Designing a nanobody against a glucose-subfamily PTS IIA component

How does a binder cover a surface where oily side chains lie among acids and histidines? Burying the oily groups is favorable, but polar groups that lose their water need new partners. That is the problem at this site on the IIA component of a glucose-subfamily phosphotransferase system (PTS). Every structure and binding outcome here is computed by a model, and none is measured.

The target sequence: MNTQDNINEQNQQSVILKAVVDGDIIPIDDVEDAIFSERMIGDGYGIIPKSSIIYSPVEGMISEVAVTKHAYYIELDSGYKILIHIGENTVLLNGEGFSTQVEKGDHITVGEQLGKVDLDFLKEKGYDVTISVIFLFDKSLSLEVDVHPQTDATAMDTIACQVTYQKAEPLN

The starting nanobody: QVQLVESGGGLVQAGGSLRLSCAASGFTLSDYAAAWYRQAPGKEREWVAAISSVDDRTKYADSVKGRFTISRDNAKNTVYLQMNSLKPEDTAVYYCYVYSLNDYWGQGTQVTVSA

Modelled complex:
């Protein structure tokens, strides 16, 4: 679609992921869950939230919402997916502290609300509240992520990272 | 329906071995990253090992590296954890976990390592 500059000459695409919540943007390496920090499923950024409403950083389709509402998968037009995972081990709360009005199959736009998290409740129960925002790996995908760590980021305004990705053609 | 069923736990002497299995049904396991977690009494649940969704890269917590091996058999839709050279500190309930599904934990499988 957009072949307007040198990035598109290599079948490269890029997406800017803004902060999904007010908070402190951190490198993914600093997230405690090794699934995220060791890039076992994708690459992205972490954010230590200071506010309770989580917004979508992309336009796409909701491809999955966790039963406990702590995680969202969004499929881009490209077919690739973004995961937004709220907190660590928060599935153990059995949905307590989370709410959402979106469901699988919904279309979502940049800046639309995905859900809410009760940060004080999670902290009181001893849970790590760090949110991971991950562009998921795919066998057909080359992926580079440039994270811009920053304190006091503003939801839907502060750029958290730039993702550059390329659909695999016959590999060279 | 989606199910993850862990098995293979038991009582074993220090230095022994166990193989845990996590059988998946209702979805294709190879489409997702999988992991093993464990939780000892009175401790936080901790990550143990993971296997990547796309290229079967594996990663291990430092405490188990060299002793545990995660693997996947896509024909059987099953993830395994081979645990060798077991130590009393490996005593825990072990849980299978699959990313990109409804994140829930089954009852797990108990591993008890006696001195």
């Amino acid at each position: 679609m957009n072949t307007q500059d040198n990035i598109n000459e290599q079948n490269q695409q890029s997406v800017i992921l803004k902060a999904v919540v007010d908070g402190d943007i951190i490198p993914i390496d600093d997230v405690e869950d090794a699934i995220f920090s060791e890039r076992m499923i994708g690459d992205g950024y972490g954010i230590i939230p200071k506010s309770s409403i989580i917004y979508s950083p992309v336009e796409g389709m909701i491809s999955e919402v966790a039963v406990t509402k702590h995680a969202y998968y969004i499929e881009l037009d490209s077919g690739y997916k973004i995961l937004i995972h709220i907190g660590e081990n928060t599935v153990l709360l059995n949905g307590e502290g989370f709410s959402t009005q979106v469901e699988k199959g919904d279309h979502i736009t940049v800046g639309e609300q995905l859900g809410k998290v009760d940060l004080d409740f999670l902290k009181e129960k001893g849970y790590d509240v760090t949110i991971s925002v991950i562009f998921l790996f795919d066998k057909s995908l080359s992926l580079e992520v440039d994270v811009h760590p920053q304190t006091d980021a503003t939801a839907m305004d502060t750029i958290a990272c730039q993702v550059t990705y390329q659909k695999a053609e016959p590999l060279n | 329906q989606v199910q993850l069923v862990e098995s293979g736990g038991g009582l074993v002497q220090a230095g022994g071995s166990l193989r845990l299995s996590c059988a998946a049904s209702g979805f294709t396991l190879s489409d997702y990253a999988a992991a093993w977690y464990r939780q000892a009494p009175g401790k936080e649940r901790e990550w143990v090992a993971a296997i990547s969704s796309v290229d079967d890269r594996t990663k291990y917590a430092d405490s188990v590296k060299g002793r545990f091996t995660i693997s996947r058999d896509n024909a059987k839709n099953t993830v395994y954890l081979q645990m060798n050279s077991l130590k009393p500190e490996d005593t825990a309930v072990y849980y299978c976990y699959v990313y990109s599904l409804n994140d829930y934990w089954g009852q797990g499988t108990q591993v008890t390592v006696s001195a």

Residues are numbered sequentially along each chain, with no antibody numbering scheme. Each mutant is made from the template, the best design so far. At the start, the binder's CDR2 loop lies around the target's Met40, while Tyr99 in CDR3 rests against the target's Ile35, Phe36 and Ile41.

Would S52F with N102F be expected to raise or lower binding? Result: lower it, most likely. In the template, Ser52 in CDR2 grazes the target's Met40, and Asn102 in CDR3 touches its Val67. Oily neighbors might seem to invite phenylalanine, but the mutant cannot be placed reliably on the target. Either ring may be too bulky.

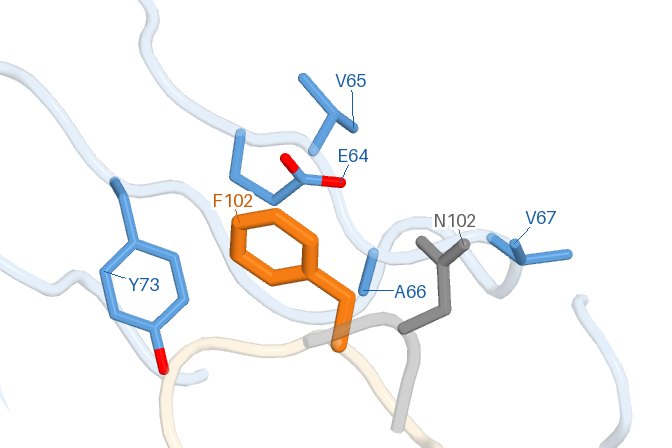
N102F near target Glu64, Val67 and Tyr73, with the mutant laid onto the earlier pose; in close-ups the old side chain is gray, the new one orange and the target's residues blue. Throughout, dashed lines are the polar contacts of just the one model drawn; the text follows the consensus of the predictions, so the two can differ.

Does A33F with S52Y leave predicted affinity intact? Result: no, predicted affinity drops. The binder's Ala33, in CDR1, sits against the target's Ile41, close to where Ser52 brushes Met40. With rings at both positions, no trustworthy pose emerges. Crowding is plausible, though neither mutation is tested alone.

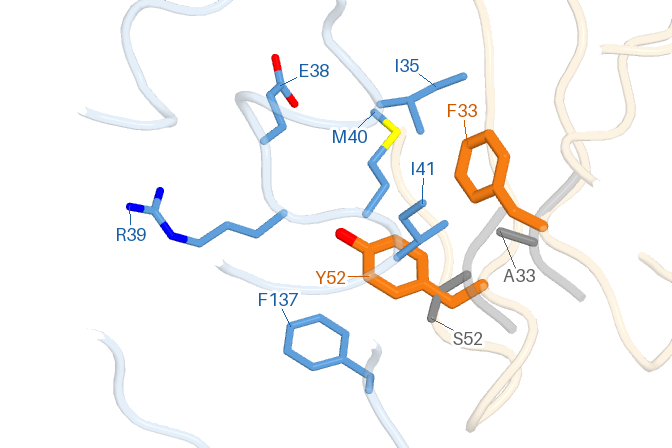
A33F and S52Y, with target Ile35, Met40 and Ile41.

Should we expect S52A with T58K to boost binding? Result: yes, a boost is likely, and this mutant becomes the template. Ala52 settles against the target's Met40, where a methyl group may suit better than a hydroxyl. Thr58, also in CDR2, only skims Met40, and Lys58 finds no lasting partner. Elsewhere, the binder's Leu101 reaches the target's Glu64 and Asp103 hydrogen-bonds to its His85, while Ala33 leaves its Ile41. The contacts point toward Ala52, but the credit belongs to the pair.

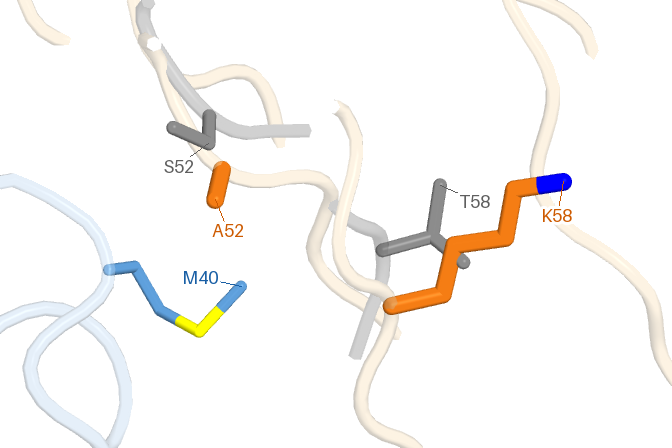
S52A and T58K, with target Met40.

Is A52F predicted to raise or lower binding? Result: a large fall is predicted. The alanine's fit against the target's Met40 gives way to a complex that cannot be modelled with confidence. This time the ring at 52 is the only change, which suggests there is little room here.

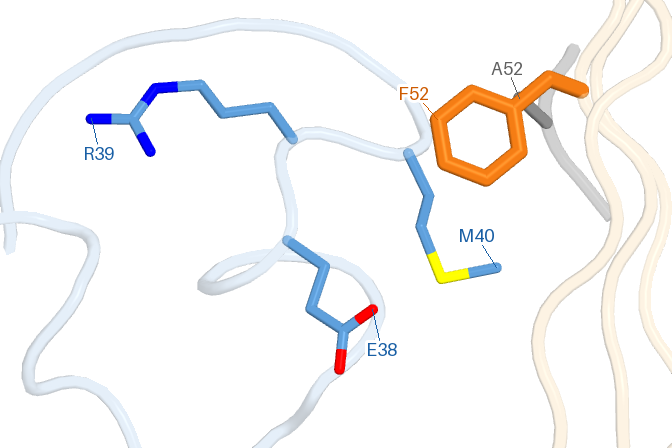
A52F, with target Glu38, Arg39 and Met40.

Does modelled affinity survive R57Y? Result: no, predicted affinity drops sharply. Arg57 in CDR2 hydrogen-bonds to the backbone of the target's Glu38 and Arg39. With tyrosine, no dependable pose is found. A flexible arginine can offer several donors to backbone carbonyls, an arrangement that a rigid phenol probably cannot copy.

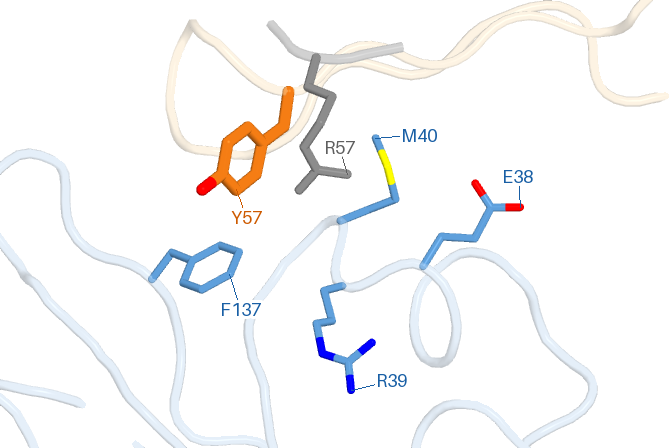
R57Y, with target Glu38, Arg39 and Met40.

Should we expect a boost from D103E? Result: yes, a large one is predicted, and Glu103 enters the template. Both acids, at this CDR3 position, hydrogen-bond to the target's His70 and His85 and touch its Val91. The binder's Tyr97 also gains contact with the target's Ile35. The extra methylene may let the carboxylate reach the histidines with less strain, though the contacts alone hardly explain so large a gain.

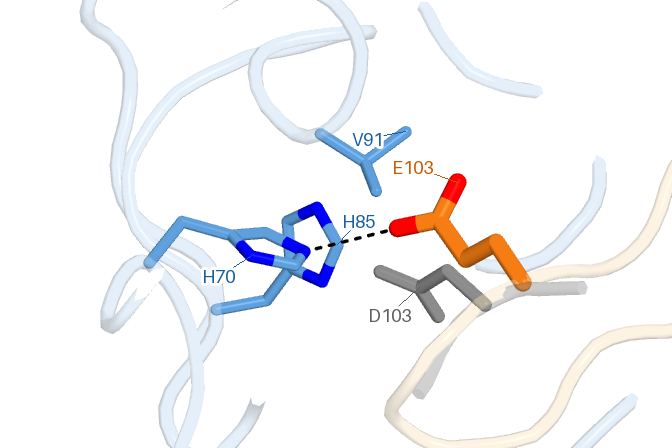
D103E, with target His70, His85 and Val91.

Would K59H be expected to raise or lower binding? Result: it is predicted to lower it greatly. Lys59 in CDR2 lies along the target's Glu38 and Met40 and forms a salt bridge with Glu38. Histidine, shorter and mostly neutral, keeps the neighbors but loses the bridge. The pose shifts, and the binder's Ser53 loses a hydrogen bond to the Met40 backbone. The charge pair probably helps hold the loop in place.

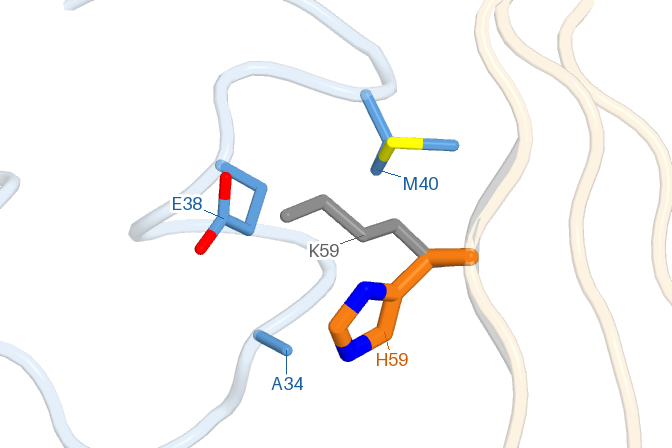
K59H, with target Ala34, Glu38 and Met40, the old binder laid onto the new pose.

Does S53L leave predicted affinity intact? Result: no, the computed drop is steep. Ser53 in CDR2 hydrogen-bonds to the backbone of the target's Met40 through both its hydroxyl and its own backbone. Leucine gives up these bonds and only brushes the target's Met40, Phe137 and Lys139. Loose oily contact seems a poor trade for well-aimed polar bonds.

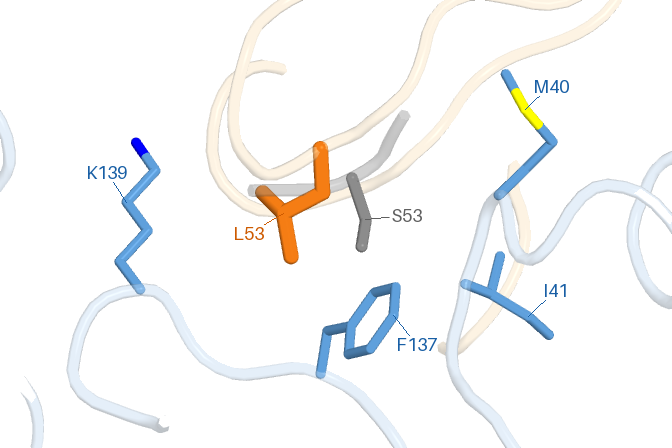
S53L, with target Met40, Phe137 and Lys139.

Should we expect A50L with K59H to boost binding? Result: no, expect a large decline. Leu50 in CDR2 keeps the alanine's contact with the target's Met40 and adds its Ile35. But His59 again lacks the salt bridge to the target's Glu38, and the binder's Tyr37 and Ser53 lose hydrogen bonds. Since K59H is costly alone, this mutant says little about the leucine.

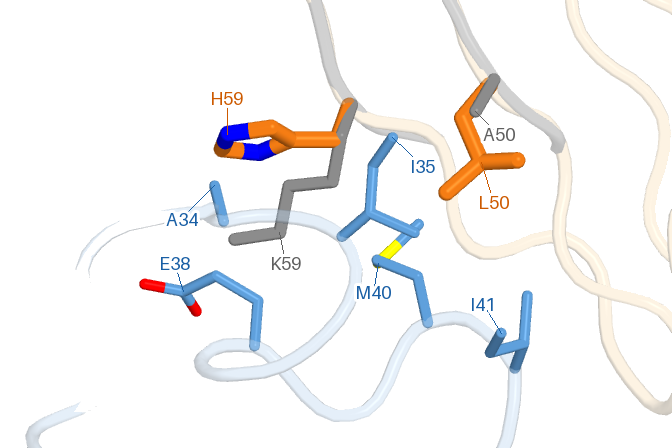
K59H and A50L, with target Ile35, Glu38 and Met40, the old binder laid onto the new pose.

Which way would L101V with N102M move predicted binding? Result: far down, most likely. Leu101 in CDR3 nestles among the target's Glu64, Val65, Ala66, Ala71, Tyr72 and Tyr73, whereas the shorter valine just reaches Glu64 and Tyr73. Met102 touches the target's Glu64 but gives up the asparagine's hydrogen bond to its Val67 backbone. Either loss could matter.

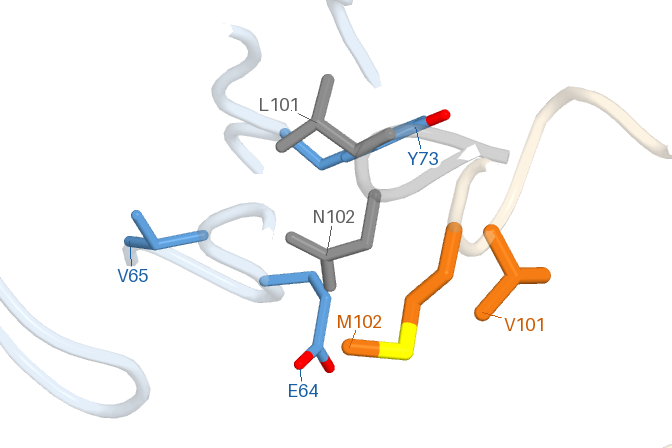
L101V and N102M, with target Glu64, Val65 and Tyr73, the old binder laid onto the new pose.

Is computed affinity preserved with A52N and E103D? Result: no, it is predicted to fall a long way. Asn52 still touches the target's Met40, but neighboring Ser53 loses its bonds to that residue's backbone. Asp103 still bonds to the target's His70 and His85. Undoing the favorable D103E could account for the fall by itself, so the asparagine's share is uncertain.

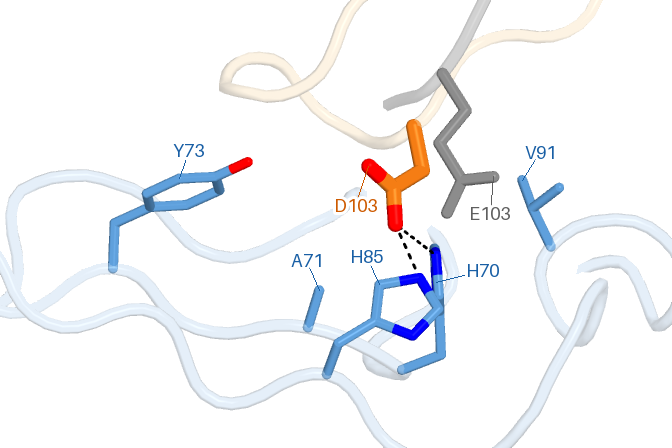
E103D, with target His70, His85 and Val91.

Is a boost likely from K59F with L101Y? Result: no, expect a severe decline. Phe59 stays against the target's Glu38 and Met40 but has no charge for the salt bridge. Tyr101 hydrogen-bonds to the target's Lys81 and keeps its Glu64 and Tyr73, yet abandons the rest of the leucine's niche. The new bond apparently cannot repay the combined losses.

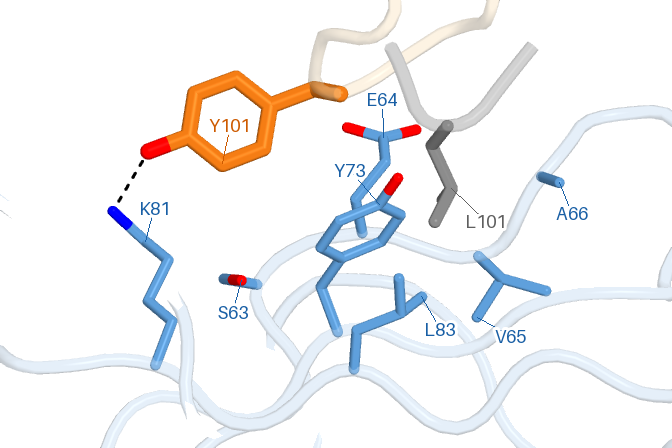
L101Y, with target Glu64, Tyr73 and Lys81.

Would S53I be expected to raise or lower binding? Result: lower it, most likely. Isoleucine loses the hydroxyl's bond but keeps the backbone-to-backbone bond with the target's Met40, and it leans on the target's Phe137. That may be why it costs less than leucine. Both replacements suggest that the serine hydroxyl is worth keeping.

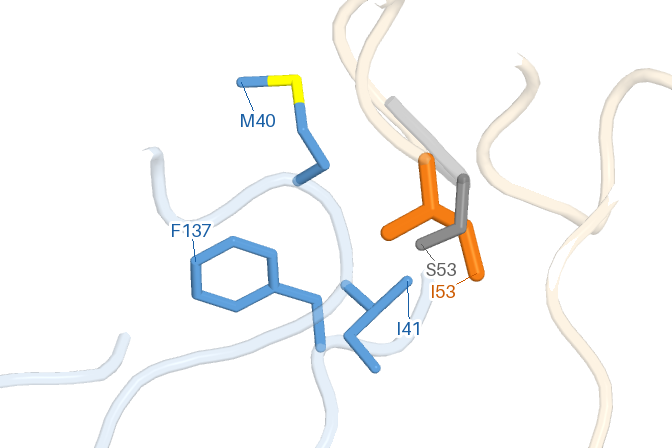
S53I, with target Met40, Ile41 and Phe137.

Does Y99L with L101I leave predicted affinity intact? Result: no, modelled affinity drops. Tyr99 spans the target's Ile35, Phe36, Ile41, Leu83 and His85, hydrogen-bonding to the histidine. Leu99 retains only Phe36 and Ile41. Ile101 touches the target's Glu64 and gains a bond from its own backbone to the target's Tyr73, but leaves most of the niche. Both side chains remain oily, so shape probably matters, along with the lost hydroxyl.

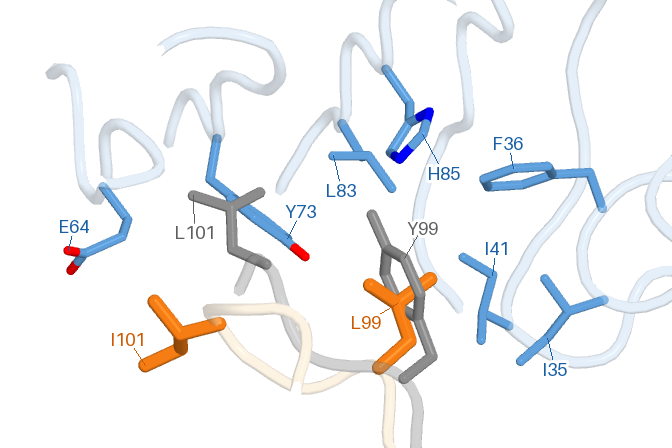
Y99L and L101I, with target Ile35, Phe36, Ile41, Glu64, Tyr73 and His85.

Should we expect A50L with S100R to boost binding? Result: yes, a large boost is likely, and this mutant becomes the template. Leu50 extends from the target's Met40 to its Ala34 and Glu38. In CDR3, Ser100 only grazes the target's Tyr73, whereas Arg100 lies against it and forms a salt bridge with the target's Glu64. The binder's Lys59 gains a bond to the Glu38 backbone as Arg57 loses one. Fuller packing and the new charge pair may both help, but we cannot separate them.

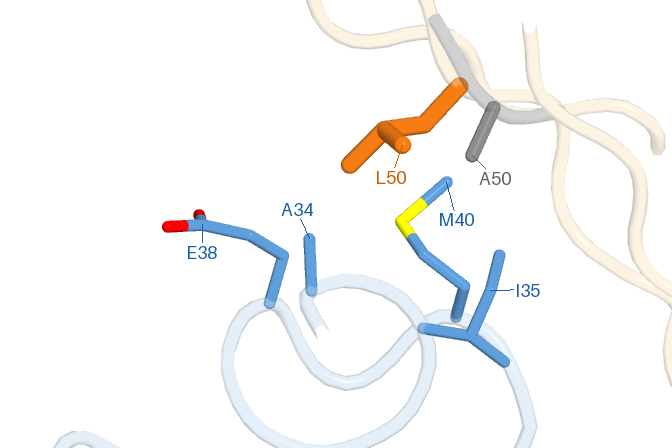
A50L, with target Ala34, Ile35, Glu38 and Met40.

Would L50G with E103L be predicted to raise or lower binding? Result: lower it sharply, most likely. Glycine removes the leucine's packing and scarcely reaches the target's Met40. In this template, Glu103 hydrogen-bonds to the target's His85 and Asn89 backbone, while lying near the like charge of its Asp33. Leu103 removes that repulsion but makes no stable contact. Any relief appears outweighed by the losses at the two positions.

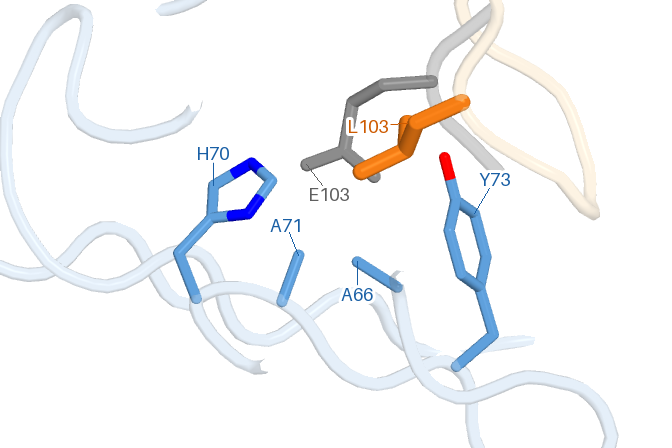
E103L, with target His70, Ala71 and Tyr73, the old binder laid onto the new pose.

Does A34Y with L50I leave modelled affinity intact? Result: no, a large drop is predicted. The binder's Ala34, in CDR1, is in faint contact with the target's Ile35, and tyrosine finds no regular partner. Ile50 touches the target's Ile35 and Met40 but loses its Ala34 and Glu38, and the binder's Trp47 and Lys59 each lose an interaction with Glu38. Either the isoleucine's branching or the tyrosine's bulk could be responsible.

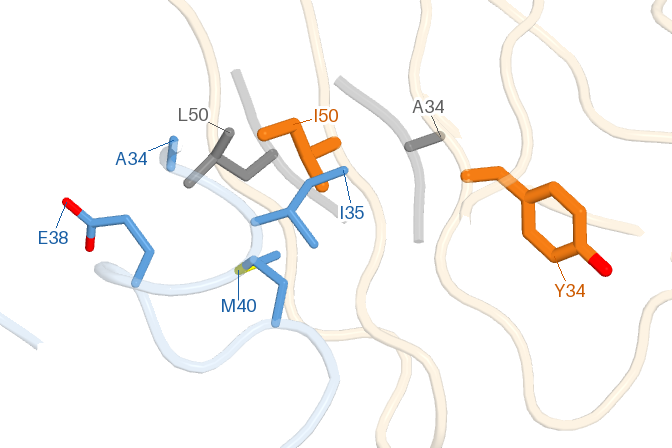
L50I and A34Y, with target Ala34, Ile35, Glu38 and Met40.

The best design carries A50L, S52A, T58K, S100R and D103E. It is predicted to bind far better than the starting nanobody, with a confidently modelled interface.

Its sequence: QVQLVESGGGLVQAGGSLRLSCAASGFTLSDYAAAWYRQAPGKEREWVALIASVDDRKKYADSVKGRFTISRDNAKNTVYLQMNSLKPEDTAVYYCYVYRLNEYWGQGTQVTVSA

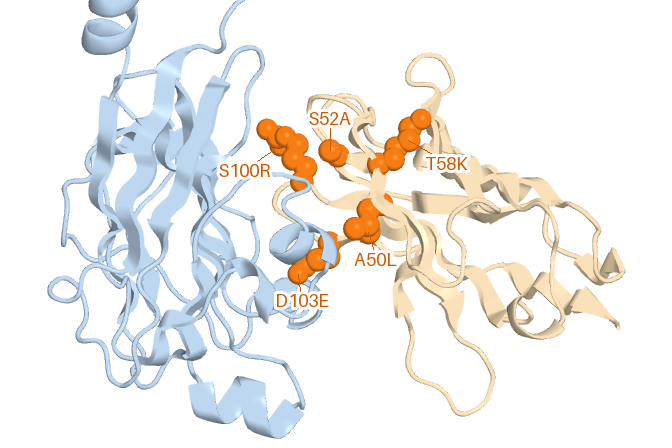
The final complex, with the target pale blue, the binder pale orange and the side chains that differ from the start as orange spheres.

So what does this target want? Around its Glu38, Arg39 and Met40, the predictions favor a close-fitting CDR2: a small residue at 52, serine at 53 and arginine at 57 to bond with the backbone, and lysine at 59 to pair with Glu38. In CDR3, they favor Tyr99 across the target's oily Ile35, Phe36 and Ile41, Leu101 in the niche beside its Tyr73, and glutamate over aspartate at 103, near its His85. The binder's Leu50 against Met40 and Arg100 opposite Glu64 are favored as a pair.

The predictions argue against rings at 52, against losing the positive charge at 57 or 59, and against oily replacements for Ser53. Other side chains at 101 fare worse than leucine too, though always alongside a second mutation. Added bulk seems to pay only where it fits and the polar bonds that position the loops are largely kept.